Mutating a nanobody against an actinomycete response regulator

The target was a two-component system response regulator from Actinomycetes, possibly a single domain of it.

Target sequence: MEAVSRRAAARATPPPTVVEIGDVRIDIQARQVHAGDELIPLTSKEFDVLAVLAVRHGAAVSRQQLMDEVWGDAYLAISRSLDVHVAQLRAKLRRPGLLTTIRNFGYRLGG

Starting nanobody, numbered sequentially along the chain: DVQLQASGGGSVQAGGSLRLSCVASQNISIFDSLGWYRQVPGSQRERVALIVLGFILYAGSVEGRFTISRDNAKNSIYLQMNNLKPEDSAVYYCRAAGSLSYWGQGTQVTVSS

This is the structural model for those sequences.
Amino acid sequence: MEAVSRRAAARATPPPTVVEIGDVRIDIQARQVHAGDELIPLTSKEFDVLAVLAVRHGAAVSRQQLMDEVWGDAYLAISRSLDVHVAQLRAKLRRPGLLTTIRNFGYRLGG
Amino acid sequence: DVQLQASGGGSVQAGGSLRLSCVASQNISIFDSLGWYRQVPGSQRERVALIVLGFILYAGSVEGRFTISRDNAKNSIYLQMNNLKPEDSAVYYCRAAGSLSYWGQGTQVTVSS
């Protein structure tokens, strides 16, 4: 029901802008994230990584896809920057189990 | 193989507008991710705007000024660029991605102060 309603609304109304996982609320349009009642300050790139994962919450997202959708380039140096950004997101959100490393593939938000 | 042809670039003064178009050789509804990227010579390519599974993502620097859209009947994606600034000057590339990623050739946008 909700998935069908959401697709119908997308054709007639603005696209969805918020993803919620547990008590974490990610407002993609406002570029804000709350963990519980707390607004979590993120850098622009930290937010971009979170947003790419959030639009696919519950699904594994490959390293290549994250790098393409956040940075636009797939250089090796950017690949290590991805890992640093995920580490910062884990530290700032303080929600164990929210961000999962999928060994030899990428990351998943939620699920 | 999918081919993307970007167009609509040009020269404009700061505060002006441009609309970029990207026409795909195949049905764009099969792609998970459709978007625009830009690159200034000597810099890394920057993600500008994406449509991903019904969500729209913008770079913070273009939020509120740029609007991405799609027209599946015309196999096209668009970027409406308003209130242009000199720092928006770049070659703009469209991209369509699913299991594979395809890029357009690019269209030059030049914004003079």

All structures, and all judgments of whether a mutation strengthened, weakened or preserved binding, were computed rather than measured.

Step 1. G54F replaced a glycine in the binder's CDR2 loop that only grazed target Pro15 and Pro16. The mutant was predicted to bind more loosely than the parent sequence, meaning the best design so far, and was dropped. Phe54 made only faint contact with Pro15, while the binder shifted and its Asp32 gained a salt bridge to target Arg56. The ring probably disturbed the loop's placement without finding useful packing.

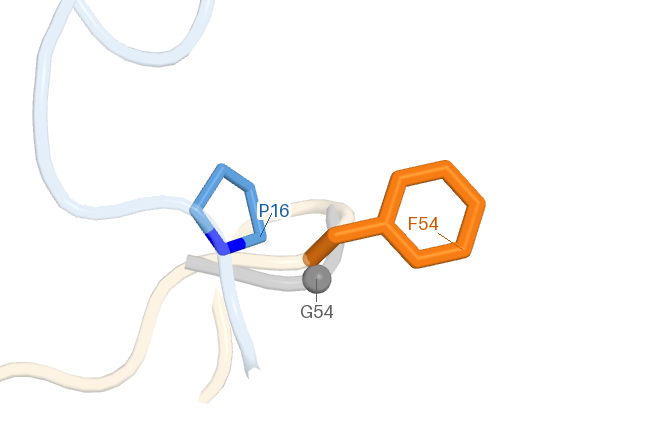
G54F near target Pro16, with the old side chain in gray, the new one in orange and target residues in blue. Only one of the repeated predictions is pictured each time, with dashes for its possible hydrogen bonds; the text follows the consensus of the predictions, so the two can differ.

Step 2. S33F changed a CDR1 serine that hydrogen-bonded to target Glu69. With this mutation made, the binder was expected to bind far worse, so the parent sequence stood. No reliable complex emerged. Phenylalanine has no hydroxyl to offer a carboxylate, and its bulk may not have fitted where serine sat.

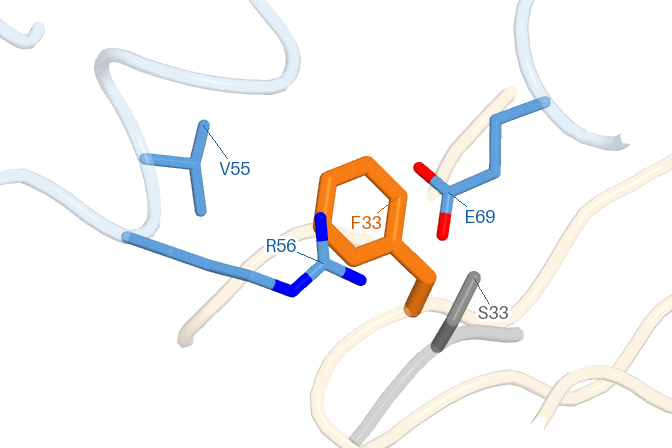
S33F with target Val55, Arg56 and Glu69.

Step 3. L57F altered a CDR2 leucine lying just within reach of target Ile28, Ala51, Val52 and Val55. With it included, the binder was predicted to outbind the parent sequence, and L57F was carried forward. Phe57 packed against Ile28, Ala51 and Val55, although binder Arg47 lost its packing against target Glu69. The larger side chain apparently filled a hydrophobic patch that leucine had only skimmed.

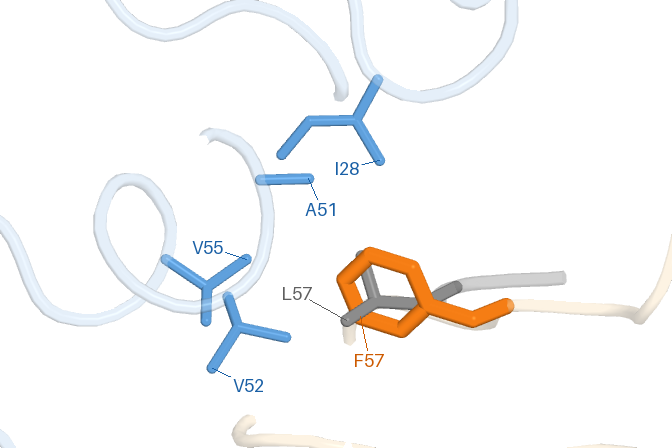
L57F with target Ile28, Ala51, Val52 and Val55.

Step 4. G54A and R95K were made together. Binder Gly54 brushed target Pro15, while Arg95 in CDR3 both packed against target Asp68 and formed a salt bridge with it. Modelled binding was looser, and the pair was set aside. Ala54 rested against target Pro16, and Lys95 kept the salt bridge but lost the packing. Lysine preserves arginine's charge without its broad, flat guanidinium group, which may have mattered, but this step alone could not separate the two mutations.

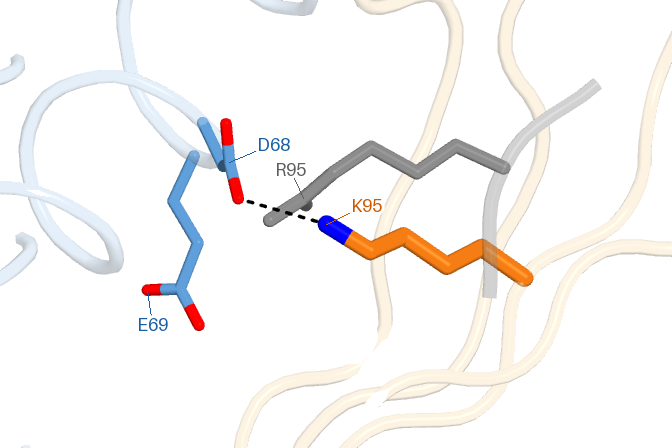
R95K with target Asp68 and Glu69.

Step 5. G54A was made alone, at the same glycine beside target Pro15. The binder was predicted to bind about equally well, and the parent sequence was retained. Ala54 touched Pro15 as lightly as glycine had, and binder Asp32 gained a hydrogen bond to target Gln65. Since the added methyl group was tolerated, the loss in step 4 probably came from R95K or from the combination.

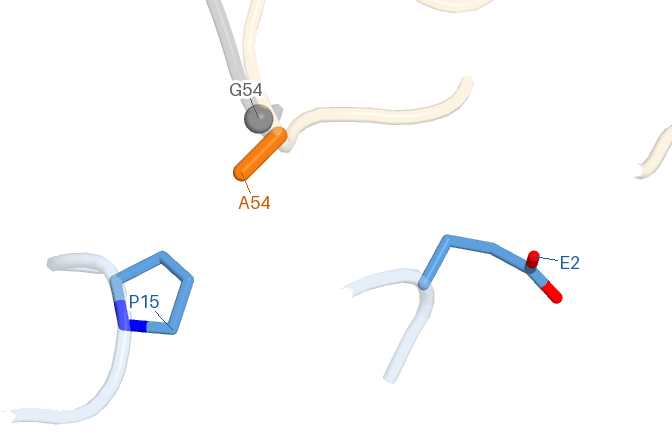
G54A with target Glu2 and Pro15.

Step 6. S33E put an acid in place of the CDR1 serine that hydrogen-bonded to target Glu69. This binder was predicted to fall far short of the parent sequence and was discarded. It could not be placed on the target with confidence, plausibly because two carboxylates now faced each other. Both glutamate and phenylalanine are larger than serine and lack its hydroxyl, so crowding or the lost hydrogen bond could explain both results.

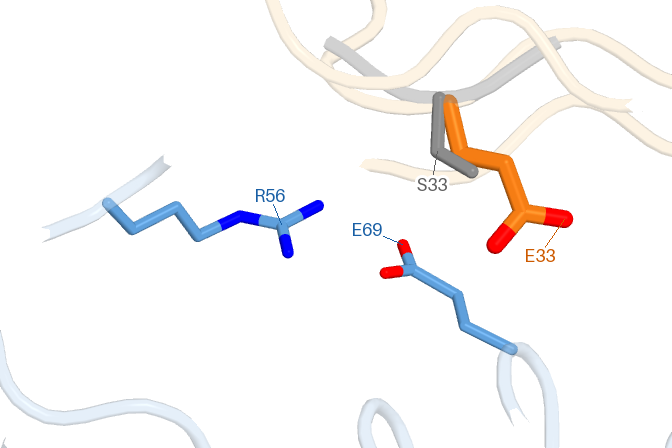
S33E laid onto the parent sequence's pose, with target Arg56 and Glu69.

Step 7. F57P exchanged the CDR2 ring that packed against target Ile28, Ala51 and Val55 for proline. The binder was predicted to bind more tightly and became the parent sequence. Pro57 itself scarcely reached target Asp48 and Glu69, but the pose changed. Binder Arg47 gained packing against target Val70 and a backbone-to-backbone hydrogen bond with Trp71, while approaching the like charge of target Lys45. Binder Val52 left target Val55 and lay against Glu69. Binder Phe55 left target Pro16 and Thr17 and now sat among target Ile28, Phe47, Asp48, Ala51 and Val52. Proline restricts the backbone, and it may have favored a loop shape that let Phe55 take over much of the patch vacated by Phe57.

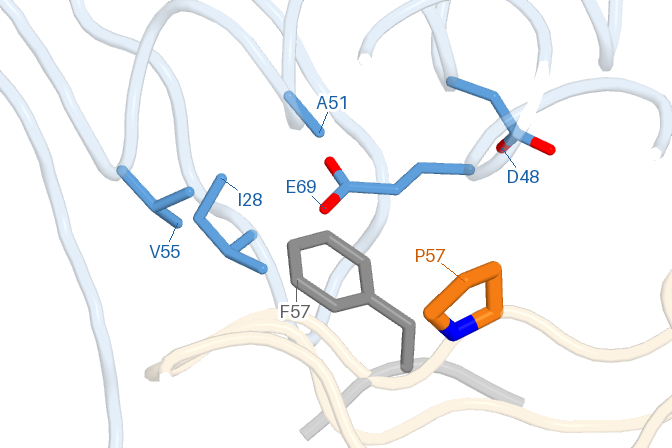
F57P with target Ile28, Asp48, Ala51, Val55 and Glu69.

Step 8. L53I and F55A changed two CDR2 residues. Binder Leu53 leaned on target Val55, and binder Phe55 lay against target Ile28, Phe47, Asp48, Ala51 and Val52. With both mutations made, computed binding was far worse, and neither was kept. There was no dependable pose from which to read contacts. Lost hydrophobic packing was a likely cause, though either mutation might have been responsible.

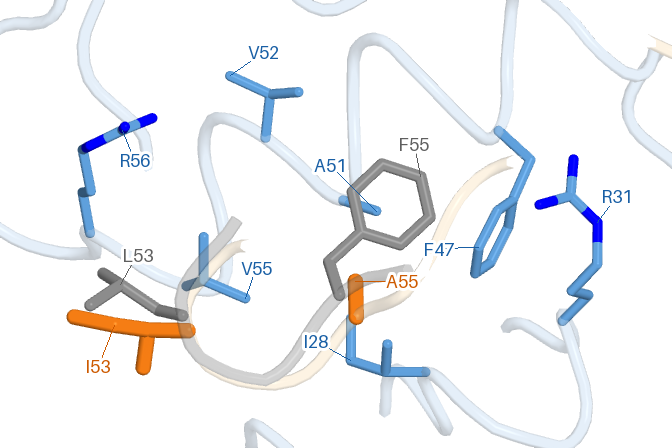
L53I and F55A laid onto the parent sequence's pose, with target Ile28, Phe47, Ala51, Val52 and Val55 among the residues drawn.

Step 9. F55A alone cut the binder's ring on the patch around target Ile28 and Phe47 down to a methyl group. The mutant was predicted to underperform the parent sequence by a wide margin and was dropped. No convincing complex was found. This mutation was therefore enough to cause a large loss, presumably because alanine could not cover the surface that the ring had buried.

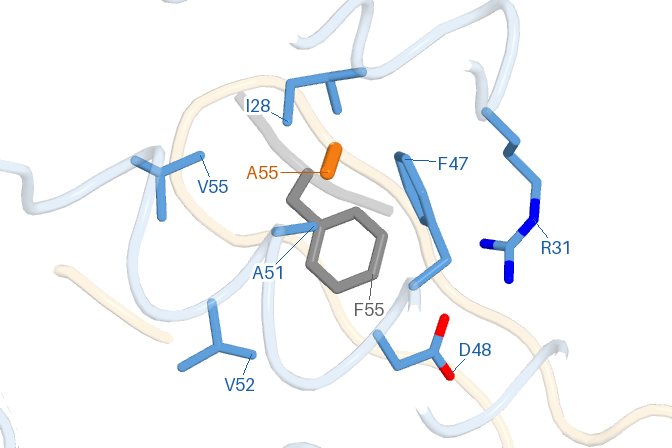
F55A laid onto the parent sequence's pose, near target Ile28, Phe47, Asp48, Ala51 and Val52.

Step 10. V52E and P57R introduced two charges into CDR2. Binder Val52 packed against target Glu69, and Pro57 lightly touched target Asp48 and Glu69. The double mutant was predicted to bind much more loosely and was not retained. Its position on the target was uncertain. Glu52 may have been repelled by Glu69, or Arg57, despite having acids nearby, may have undone the loop shape set by proline. Neither mutation was tested alone.

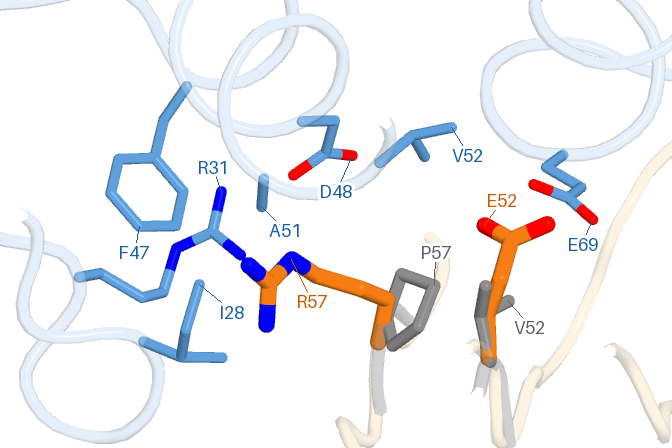
V52E and P57R laid onto the parent sequence's pose, near target Ile28, Asp48, Ala51 and Glu69.

Step 11. L53I alone swapped the binder leucine resting on target Val55 for its isomer. With this swap, the binder was expected to bind far worse, and leucine stayed. No trustworthy pose remained, so each mutation from step 8 was damaging by itself. Isoleucine is similarly hydrophobic but branches closer to the backbone, which suggested that the contact or the loop depended on leucine's particular shape.

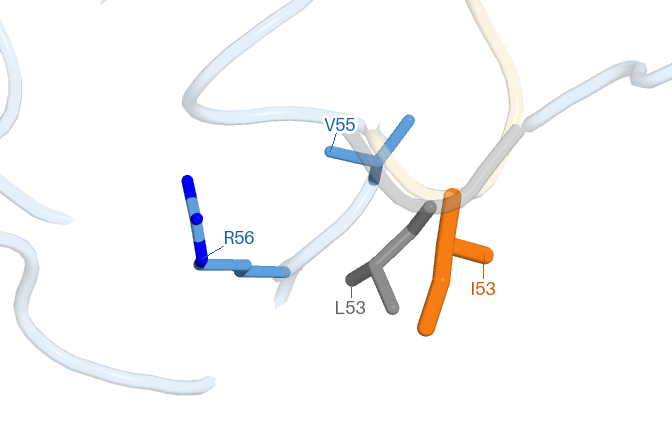
L53I laid onto the parent sequence's pose, with target Val55 and Arg56.

Step 12. L50R placed a positive charge at a CDR2 leucine that packed against target Glu69. The binder carrying it was predicted to lag far behind the parent sequence and was set aside. The model gave no firm arrangement of the two proteins. Arginine can pair with glutamate, but only with room and suitable geometry, and here it may have crowded a site that suited a shorter, nonpolar side chain.

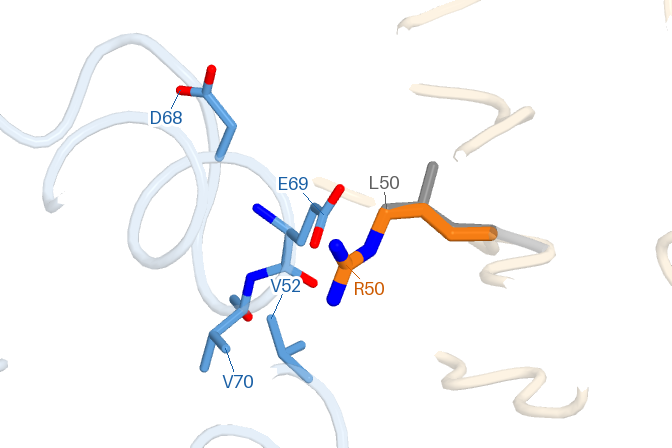
L50R laid onto the parent sequence's pose, with target Val52, Asp68, Glu69 and Val70.

Step 13. F55A was combined with R95K, altering both the CDR2 ring on the target's hydrophobic patch and the CDR3 arginine paired with target Asp68. Predicted binding was far looser, and the parent sequence was kept. The new contacts could not be assigned reliably. F55A had already caused a large loss alone, so this step said little about lysine beyond its failure to compensate.

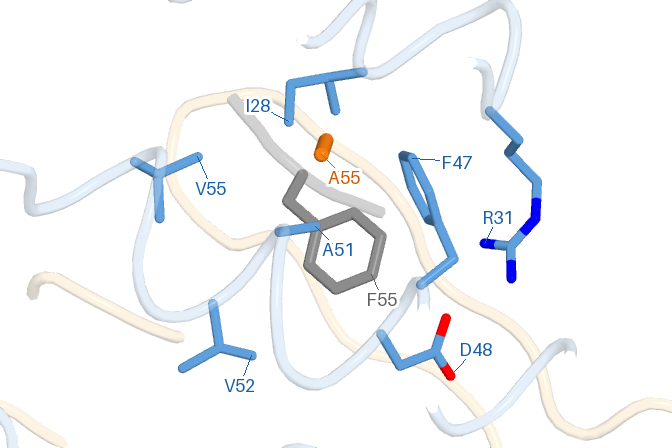
F55A in the double mutant, laid onto the parent sequence's pose near target Ile28, Phe47, Ala51 and Val52.

Step 14. D32E and G54A were made together. Asp32 in CDR1 formed a salt bridge with target Arg56 but also sat near the like charge of target Glu69, while Gly54 in CDR2 grazed target Ile28 and Val55. With both made, the binder was predicted to bind better, and both were carried forward. Glu32 kept the salt bridge and was no longer close to Glu69. Ala54 made only light contact with target Thr17, Ile28 and Val55. The longer acid may have eased repulsion, and alanine may have steadied the loop. G54A had been neutral in step 5, but in a different pose, so neither mutation could be given sole credit.

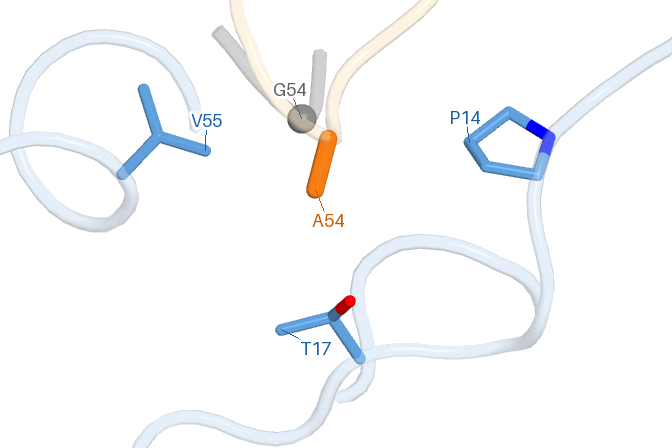
G54A with target Pro14, Thr17 and Val55.

Step 15. F55G removed the binder side chain that contacted target Ile28, Phe47, Asp48, Ala51 and Val52. With glycine there, the binder was predicted to fall well below the parent sequence, a large loss, and the mutation was dropped. No well-defined complex resulted. As with alanine, the patch was probably left uncovered, and glycine may also have made the loop more flexible.

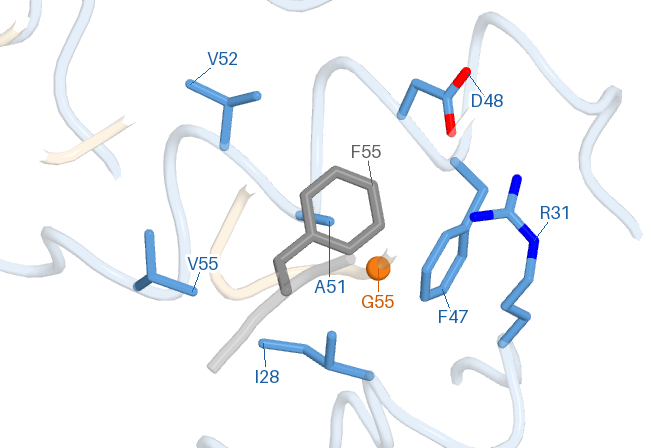
F55G near target Ile28, Phe47, Asp48, Ala51 and Val52.

Step 16. F55I replaced the same binder ring, on the same target patch, with a branched aliphatic side chain. The mutant was predicted to bind far more loosely, so Phe55 stayed. Again the binding mode was unresolved. Together with alanine and glycine, isoleucine suggested that being nonpolar was not enough, and that the site needed the reach or flat face of the ring.

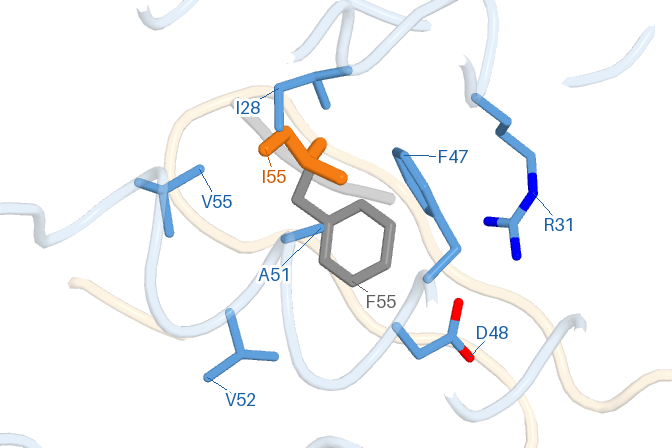
F55I laid onto the parent sequence's pose, near target Ile28, Phe47, Asp48, Ala51 and Val52.

Step 17. Y58F removed the hydroxyl from a CDR2 tyrosine that had no consistent target contact in the parent sequence. With this mutation made, the binder was expected to bind far worse, and tyrosine was retained. The mutant had no reliable pose, and the contacts did not explain the loss.

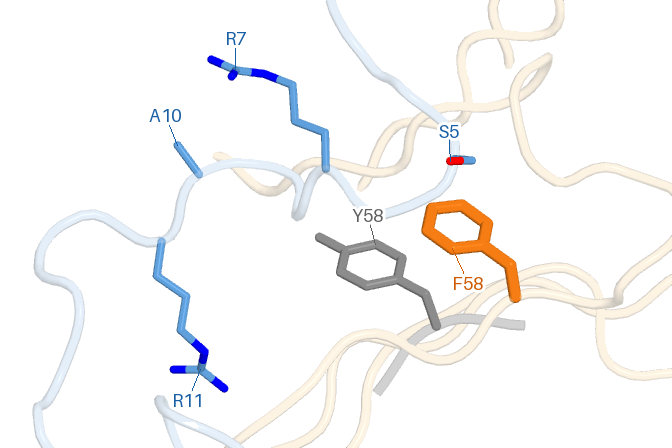
Y58F with target Ser5, Arg7, Ala10 and Arg11.

The best design was the one from step 14, which differed from the start by D32E, G54A and L57P, the last reached by way of phenylalanine. It was predicted to bind far better than the starting nanobody, and its interface was modelled with confidence.

Final sequence: DVQLQASGGGSVQAGGSLRLSCVASQNISIFESLGWYRQVPGSQRERVALIVLAFIPYAGSVEGRFTISRDNAKNSIYLQMNNLKPEDSAVYYCRAAGSLSYWGQGTQVTVSS

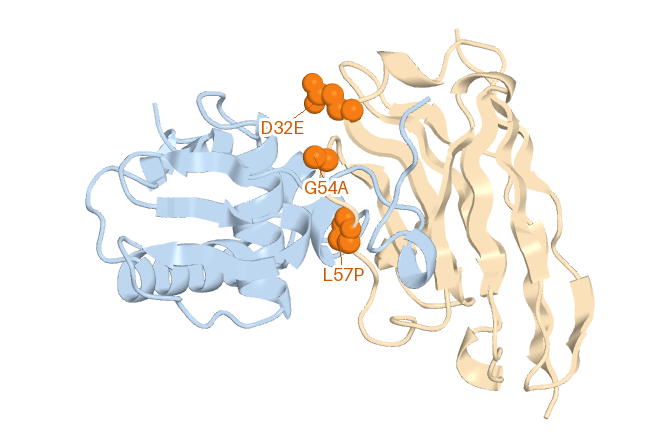
The whole final complex, with the target in pale blue, the binder in pale orange and the side chains that differ from the start as orange spheres.

Against this target, the predictions favored a hydrophobic CDR2 of closely defined shape. Binder Phe55 supplied an aromatic ring to target Ile28, Phe47, Asp48, Ala51 and Val52, and binder Leu53 covered target Val55. The binder's nonpolar Leu50 and Val52 lay against target Glu69. Proline was preferred at binder position 57, apparently for its effect on the pose, and a small residue suited position 54.

Around that core, the predictions favored charged partners: binder Glu32 for target Arg56, binder Arg95 for target Asp68, and framework Arg47 for target Asp48, with further hydrogen bonds to the target backbone from Glu69 to Trp71. The framework also set Tyr37 against target Asp68 and Gly72, Gln44 against Tyr75, and Arg45 against Asp73, though no framework position was mutated.

The predictions argued against trading the binder's Phe55 for a smaller side chain, Leu53 for isoleucine, or Ser33 for a bulky or acidic residue. They also disfavored arginine at position 50, phenylalanine at 54 or 58 and, less certainly, lysine at 95 or new charges at 52 and 57.